Designing a nanobody against a stress responsive A/B barrel domain

The target is a stress responsive A/B barrel domain from Cytophagales: MFVHHVFFWLKSPNDATVRAEFTKALQELVTISTIRQSHIGIPAATNRPVVDNTYAFSLLLMFDNKADHDDYQDDPDHHRFIERCSAWWERVQVYDAVETD

The starting nanobody, numbered sequentially along its chain, is: QVQLVESGGGLVQPGRSLRLSCAASGYTIGDHYMAWYRQAPGKQRELVASISYSDVTHYADSVKGRFTISRDNGKNTVYLQMNSLKPEDTAVYYCNVDFSEYWGQGTQVTVSS

A model of the two together, with the target as the first chain:
Amino acid sequence: MFVHHVFFWLKSPNDATVRAEFTKALQELVTISTIRQSHIGIPAATNRPVVDNTYAFSLLLMFDNKADHDDYQDDPDHHRFIERCSAWWERVQVYDAVETD
Amino acid sequence: QVQLVESGGGLVQPGRSLRLSCAASGYTIGDHYMAWYRQAPGKQRELVASISYSDVTHYADSVKGRFTISRDNGKNTVYLQMNSLKPEDTAVYYCNVDFSEYWGQGTQVTVSS
């Protein structure tokens, strides 16, 4: 199992039109066939010092293996998502993980 | 620390060519998604071209057929070959790794008669 977890900070995080468009783009992105499971989220209502709740969107993707993740990265719909959405974000942070032995 | 240094910009006449270079240090470009963006005065920064770590390329419609992104992993450098330049290509060009927050100072391209 390969986990690809992406956090987006938006230039205009309170712009309802941008948020609606970004949500729609994420919903289309997660239809890419190599994705085994996905979650599209916003910050939960949690406020401890160790919680980073400053992002606008959370995208969690699970793949069977690294090869399926690499195929996702090269998918035309992934490139279309970036072309459509990258002007709206100011920061992206990614965490990639595999299962422990 | 990740560092990206763009070069190769200049003033050229319409229809001419330029080749931009992006030298990277602090990481190996072969494992990353590399991109060129541009920003014209008063406009948002826009994606121009990208290349995946498996060499799959993507281009904005406005540059498709005229611009070519490539990389040389041995030199840890990404290139943008810009042919048939038009005045609307005038901008500061930035390279970028993994669509991240890391930006250099960019390289100015000016296309005018």
């Amino acid at each position: 199992m390969f986990v690809h977890h992406v956090f987006f900070w938006l230039k205009s995080p309170n712009d309802a039109t941008v948020r609606a468009e970004f949500t729609k783009a994420l919903q289309e992105l997660v239809t890419i066939s190599t994705i085994r499971q996905s979650h599209i989220g916003i910050p939960a209502a949690t406020n401890r010092p160790v919680v980073d709740n400053t992002y606008a969107f959370s995208l969690l993707l699970m793949f069977d293996n690294k090869a399926d993740h690499d195929d996702y990265q090269d998918d035309p719909d992934h490139h279309r998502f970036i072309e459509r959405c990258s002007a709206w974000w100011e920061r992206v942070q990614v965490y990639d993980a595999v299962e422990t032995d | 620390q990740v560092q990206l240094v763009e070069s190769g910009g200049g003033l050229v006449q319409p229809g001419r060519s330029l080749r931009l270079s992006c030298a990277a240090s602090g990481y190996t470009i072969g494992d990353h998604y590399m991109a060129w963006y541009r920003q014209a005065p008063g406009k948002q920064r826009e994606l121009v071209a990208s290349i995946s770590y498996s060499d799959v390329t993507h281009y904005a419609d406005s540059v498709k057929g005229r611009f070519t992104i490539s990389r040389d992993n041995g030199k840890n450098t990404v290139y943008l070959q810009m042919n048939s330049l038009k005045p609307e290509d005038t901008a500061v060009y930035y390279c970028n790794v993994d669509f991240s927050e890391y930006w250099g100072q960019g390289t100015q391209v000016t296309v005018s008669s």

All structures and outcomes here are computed rather than measured, and each change in binding reflects how a prediction rates that variant's interface.

1. What happens if E101D shortens an acidic side chain in the binder's CDR3? The candidate is expected to be a weaker binder than the starting design, which remains the template for further swaps. Aspartate keeps the charge with less reach, but neither version has a reliable placement on the target, so no contact explains the difference.

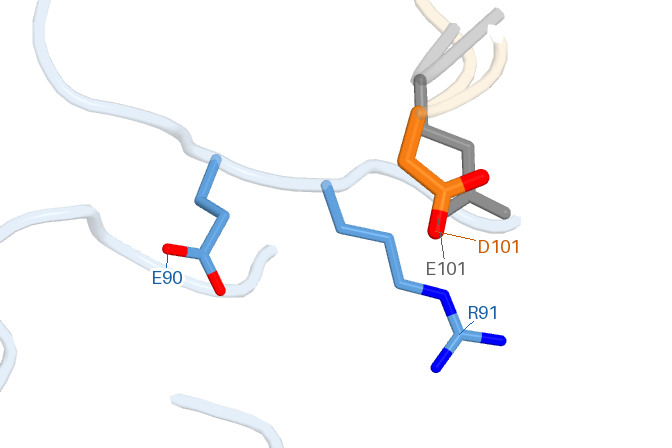
E101D near target Glu90 and Arg91, with the old side chain gray, the new one orange and target residues blue. Here and below, any dashes link polar atoms that lie close in one sampled model; the discussion ignores those that don't recur across predictions.

2. What about E101W, which puts a large aromatic ring at the same position? The predicted effect is negative. Tryptophan offers a broad surface for packing, yet the binder's position stays uncertain and the cause cannot be traced. Glu101 stays.

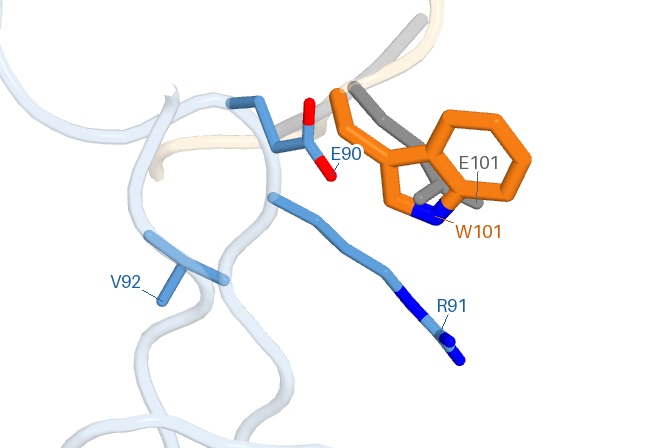
E101W near target Glu90, Arg91 and Val92.

3. How does the binder's CDR2 take Y53E, an acid in place of a ring? This candidate comes out behind in the prediction, so Tyr53 is kept. With no dependable model of either complex, we cannot tell whether the lost ring or the added charge matters.

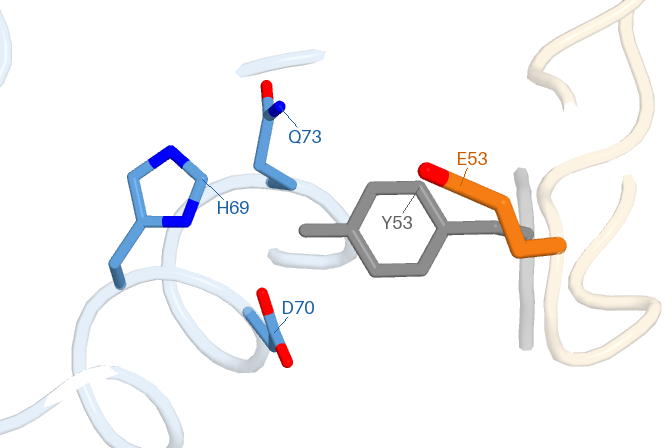
Y53E near target His69, Asp70 and Gln73.

4. Does F99L, a smaller hydrophobic residue in CDR3, make a difference? The swap is predicted to be tolerated, with about the same result as the template, which keeps Phe99. Neither version docks convincingly, so the tie says little about what this position needs.

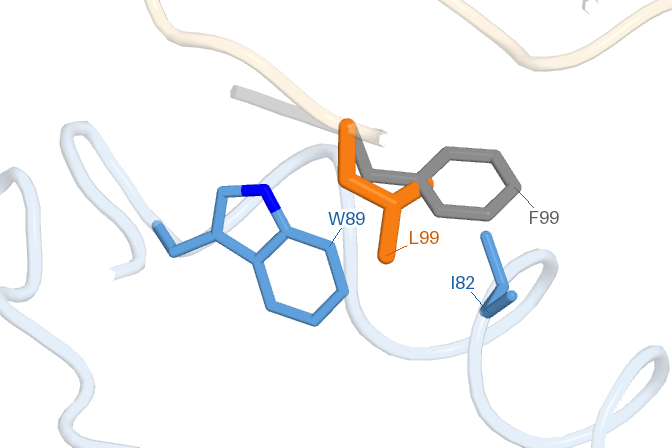
F99L near target Ile82 and Trp89.

5. What does one extra methyl group do, through S52T in CDR2? It is predicted to be advantageous. The binder now settles into a definite position, with Thr52 hydrogen bonding to Asp74 in a target helix. Serine has a hydroxyl too, so threonine's branch may help by holding that group in a useful orientation. This candidate becomes the template.

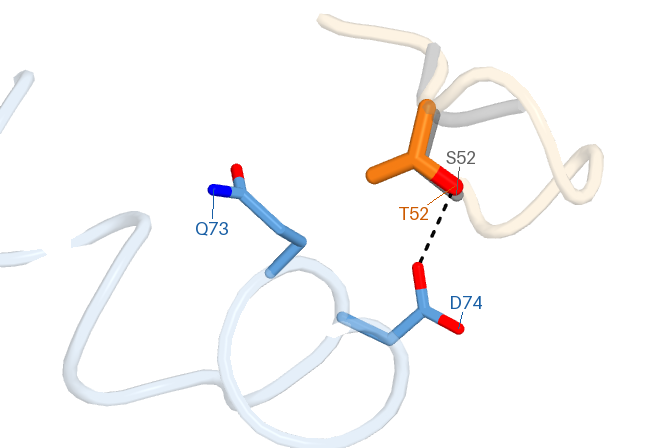
S52T near target Gln73 and Asp74.

6. How does E101W fare now that Thr52 is present? The candidate is expected to be a much weaker binder. The template's Glu101 only grazes Glu90 and Arg91 on a target strand, yet with tryptophan the whole complex becomes uncertain. Even this marginal contact may leave no room for a bulky ring, and Glu101 is retained.

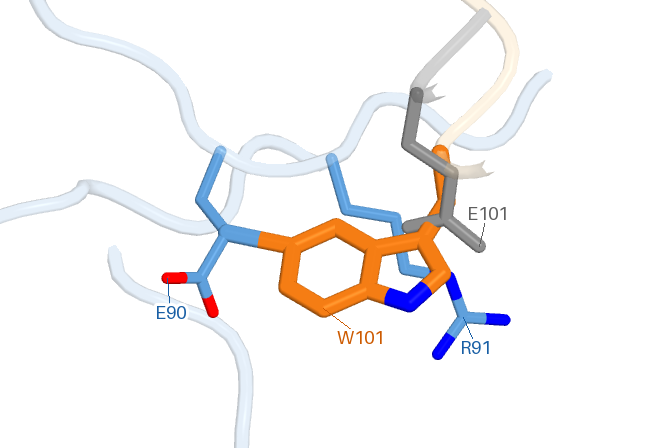
E101W near target Glu90 and Arg91.

7. And if V56I adds one carbon to a hydrophobic residue in CDR2? The prediction puts it behind the template. Val56 rests against target Asp74, the hydrogen bond partner of binder Thr52, whereas the isoleucine version has no clear placement. Space around that aspartate may be tight, and valine stays.

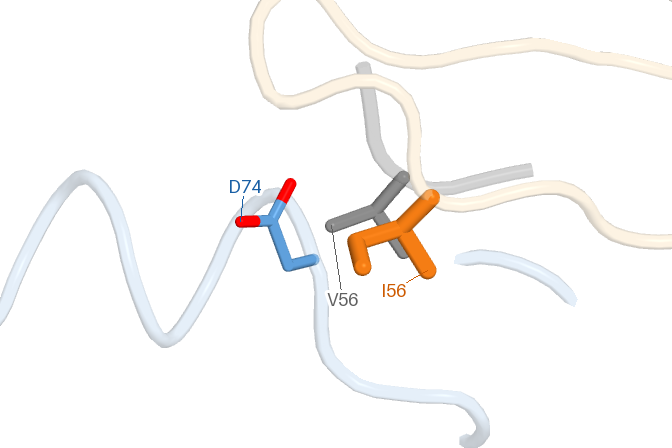
V56I near target Asp74.

8. What follows from H58F, which trades a polar ring in CDR2 for a nonpolar one? The predicted effect is positive. His58 hydrogen bonds to the backbone of target Asp74 and lies against Asp74 and His79. Phenylalanine gives up the bond but covers target Asp74, Asp75, Pro76 and His79, while binder Glu101 now packs against target Arg91. The wider contact plausibly outweighs the lost bond, since proline and histidine both make good partners for an aromatic face. Phe58 joins Thr52 in the template.

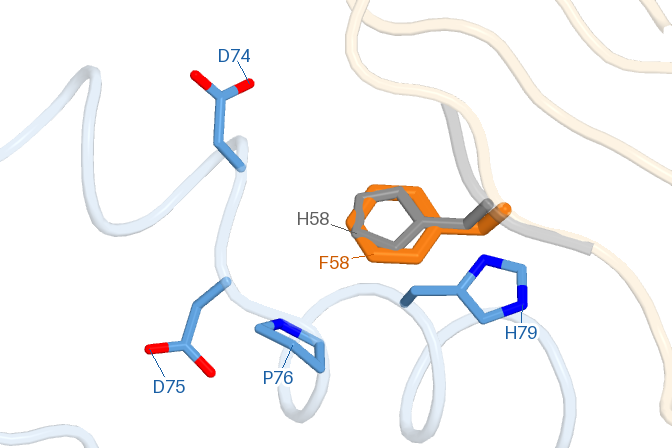
H58F near target Asp74, Asp75, Pro76 and His79.

9. What if F58Y adds a hydroxyl to that ring? The swap is predicted to be severely damaging. Phenylalanine's contacts across the target patch from Asp74 to His79 give way to an unresolved complex. The hydroxyl may crowd the site or be buried without a partner, and the template keeps Phe58.

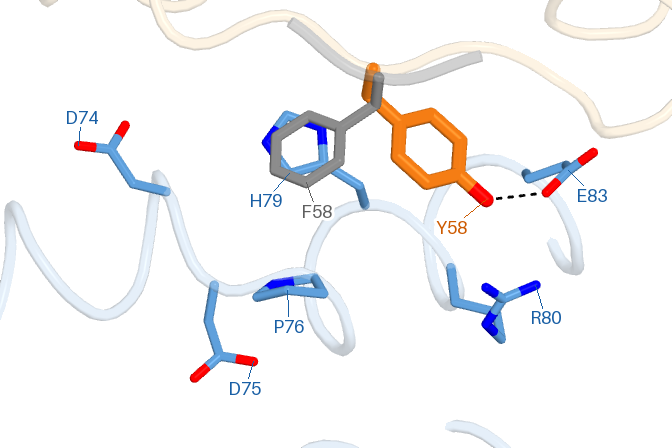
F58Y near target Asp74, Asp75, Pro76, His79, Arg80 and Glu83.

10. How does F99I, a branched aliphatic residue in CDR3, compare with the ring? A weaker binder is expected, so Phe99 remains. Both side chains touch target Ile82, Trp89 and Val92, and the contacts alone do not explain the drop. Perhaps the larger, flatter phenylalanine fills this hydrophobic patch more completely.

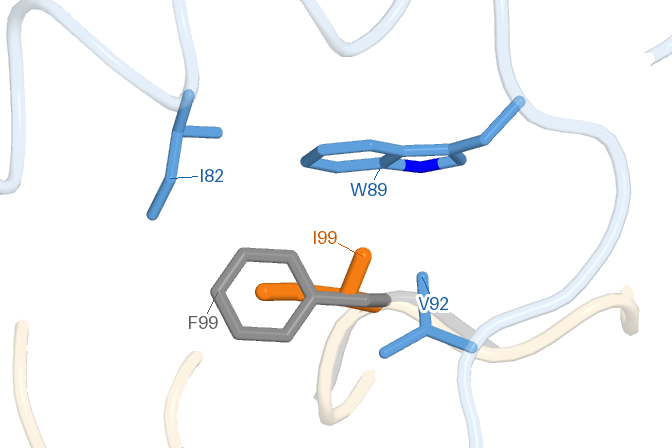
F99I near target Ile82, Trp89 and Val92.

11. What does a negative charge do in CDR2, with V56E? The candidate comes out far behind in the prediction. Valine's contact with target Asp74 is replaced by no trustworthy arrangement at all. Repulsion between the two acids is a likely contributor, though the isoleucine result suggests that extra length also matters. Val56 is kept.

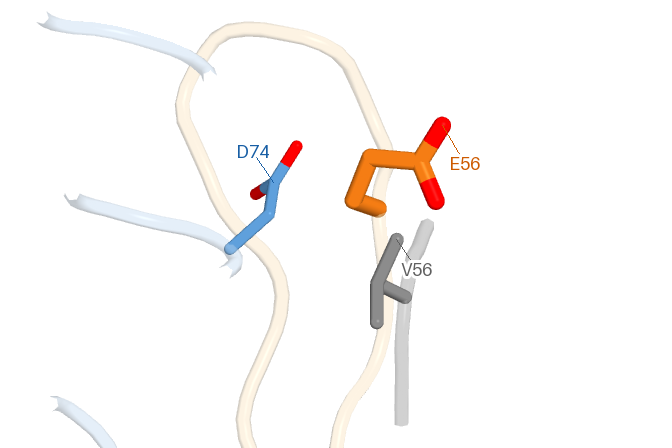
V56E near target Asp74.

12. What happens when F99V makes the hydrophobic CDR3 residue smaller still? The predicted effect is negative. Valine keeps phenylalanine's contacts with target Ile82 and Trp89 but no longer reaches Val92. Like isoleucine, it probably fills the patch less well, and the template is unchanged.

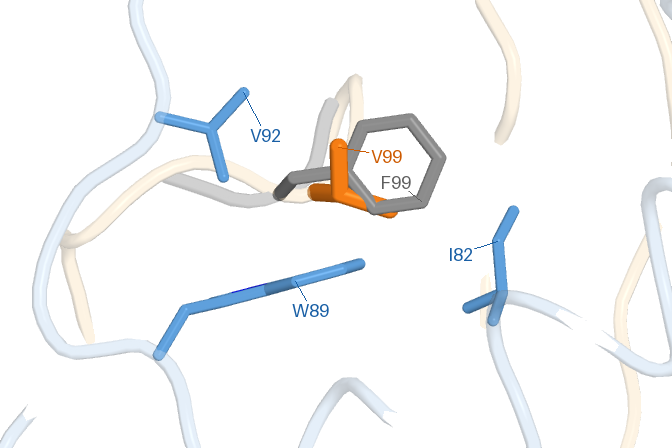
F99V near target Ile82, Trp89 and Val92.

13. How does F58L, which keeps a nonpolar side chain but removes the ring, affect CDR2? Binding is expected to be far weaker. Phenylalanine spreads over target Asp74, Asp75, Pro76 and His79, while leucine leaves the binder without a settled position. Taken with histidine and tyrosine, this suggests a site suited to a flat ring with nothing projecting from its tip. Phe58 stays.

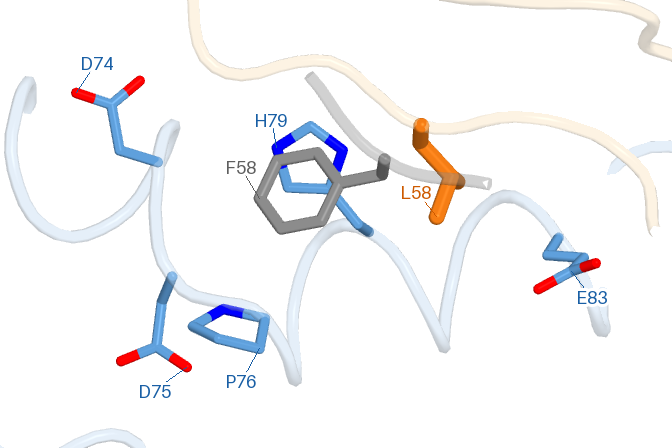
F58L near target Asp74, Asp75, Pro76, His79 and Glu83.

14. What comes of S50Y, which carries a CDR2 hydroxyl out on a large ring? It is predicted to be highly damaging. Ser50 hydrogen bonds to target His79, and with tyrosine the docking is no longer credible. A hydroxyl so much farther from the backbone probably cannot make the same bond, and the ring may crowd the helix. Serine is retained.

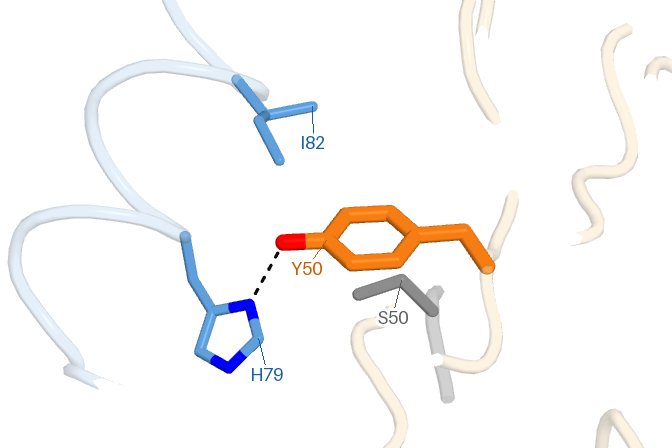
S50Y near target His79 and Ile82.

15. Does the charge at the binder's position 101 matter, as E101L lets us ask? Leucine comes out behind in the prediction, and Glu101 is kept. Both residues pack against target Arg91, but only glutamate complements its positive charge, which may account for the gap. Binder Tyr37 also loses its contact with target Ser86, so the change is not purely local.

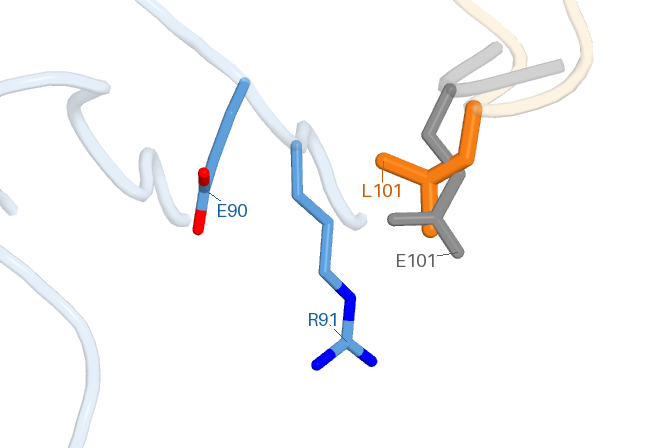
E101L near target Glu90 and Arg91.

16. What about H32N, a small amide in place of a ring in CDR1? This candidate is expected to be a stronger binder, and it becomes the template. Neither residue makes a lasting contact with the target, and binder Tyr37 again loses target Ser86, so the contacts do not explain the gain. An indirect effect on the loop's shape is possible.

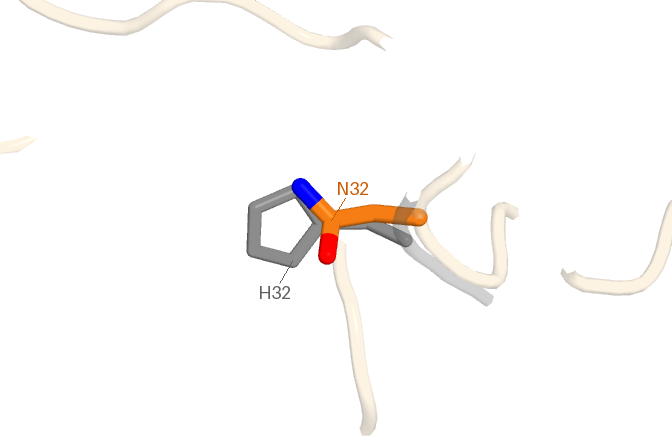
H32N, with no target residue close enough to be drawn.

The best design overall carries S52T, H58F and H32N. It comes out far ahead of the start in the prediction, although its modelled interface is only moderately certain. Its sequence is: QVQLVESGGGLVQPGRSLRLSCAASGYTIGDNYMAWYRQAPGKQRELVASITYSDVTFYADSVKGRFTISRDNGKNTVYLQMNSLKPEDTAVYYCNVDFSEYWGQGTQVTVSS

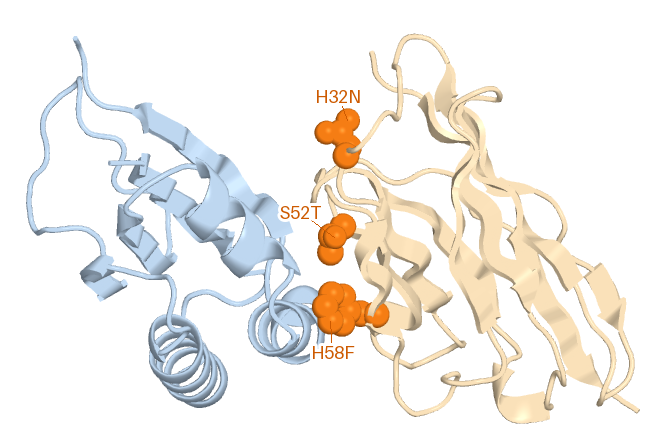
The final complex, with the target pale blue, the binder pale orange and the side chains that differ from the start as orange spheres.

What, then, does this target want from a binder? Around target Asp74, the predictions favor small neutral side chains: hydrogen bonds from binder Thr52 and Ser54, with compact Val56 alongside. They favor phenylalanine at binder position 58, across the target patch from Asp74 to His79, and again at 99, against target Ile82, Trp89 and Val92. Serine is preferred to tyrosine at binder position 50, and glutamate does best of the residues tried at 101, beside target Arg91. Asn32 is favored without any steady contact.

Binder Tyr53 rests on target Gln73, and binder Tyr33, Gln44 and Leu47, none of them varied here, complete the modelled interface along target His79, Ile82, Glu83 and Ala87. The predictions argue against glutamate at binder positions 53 and 56, added bulk at 50, 56 and 101, tyrosine or leucine at 58, and isoleucine or valine at 99.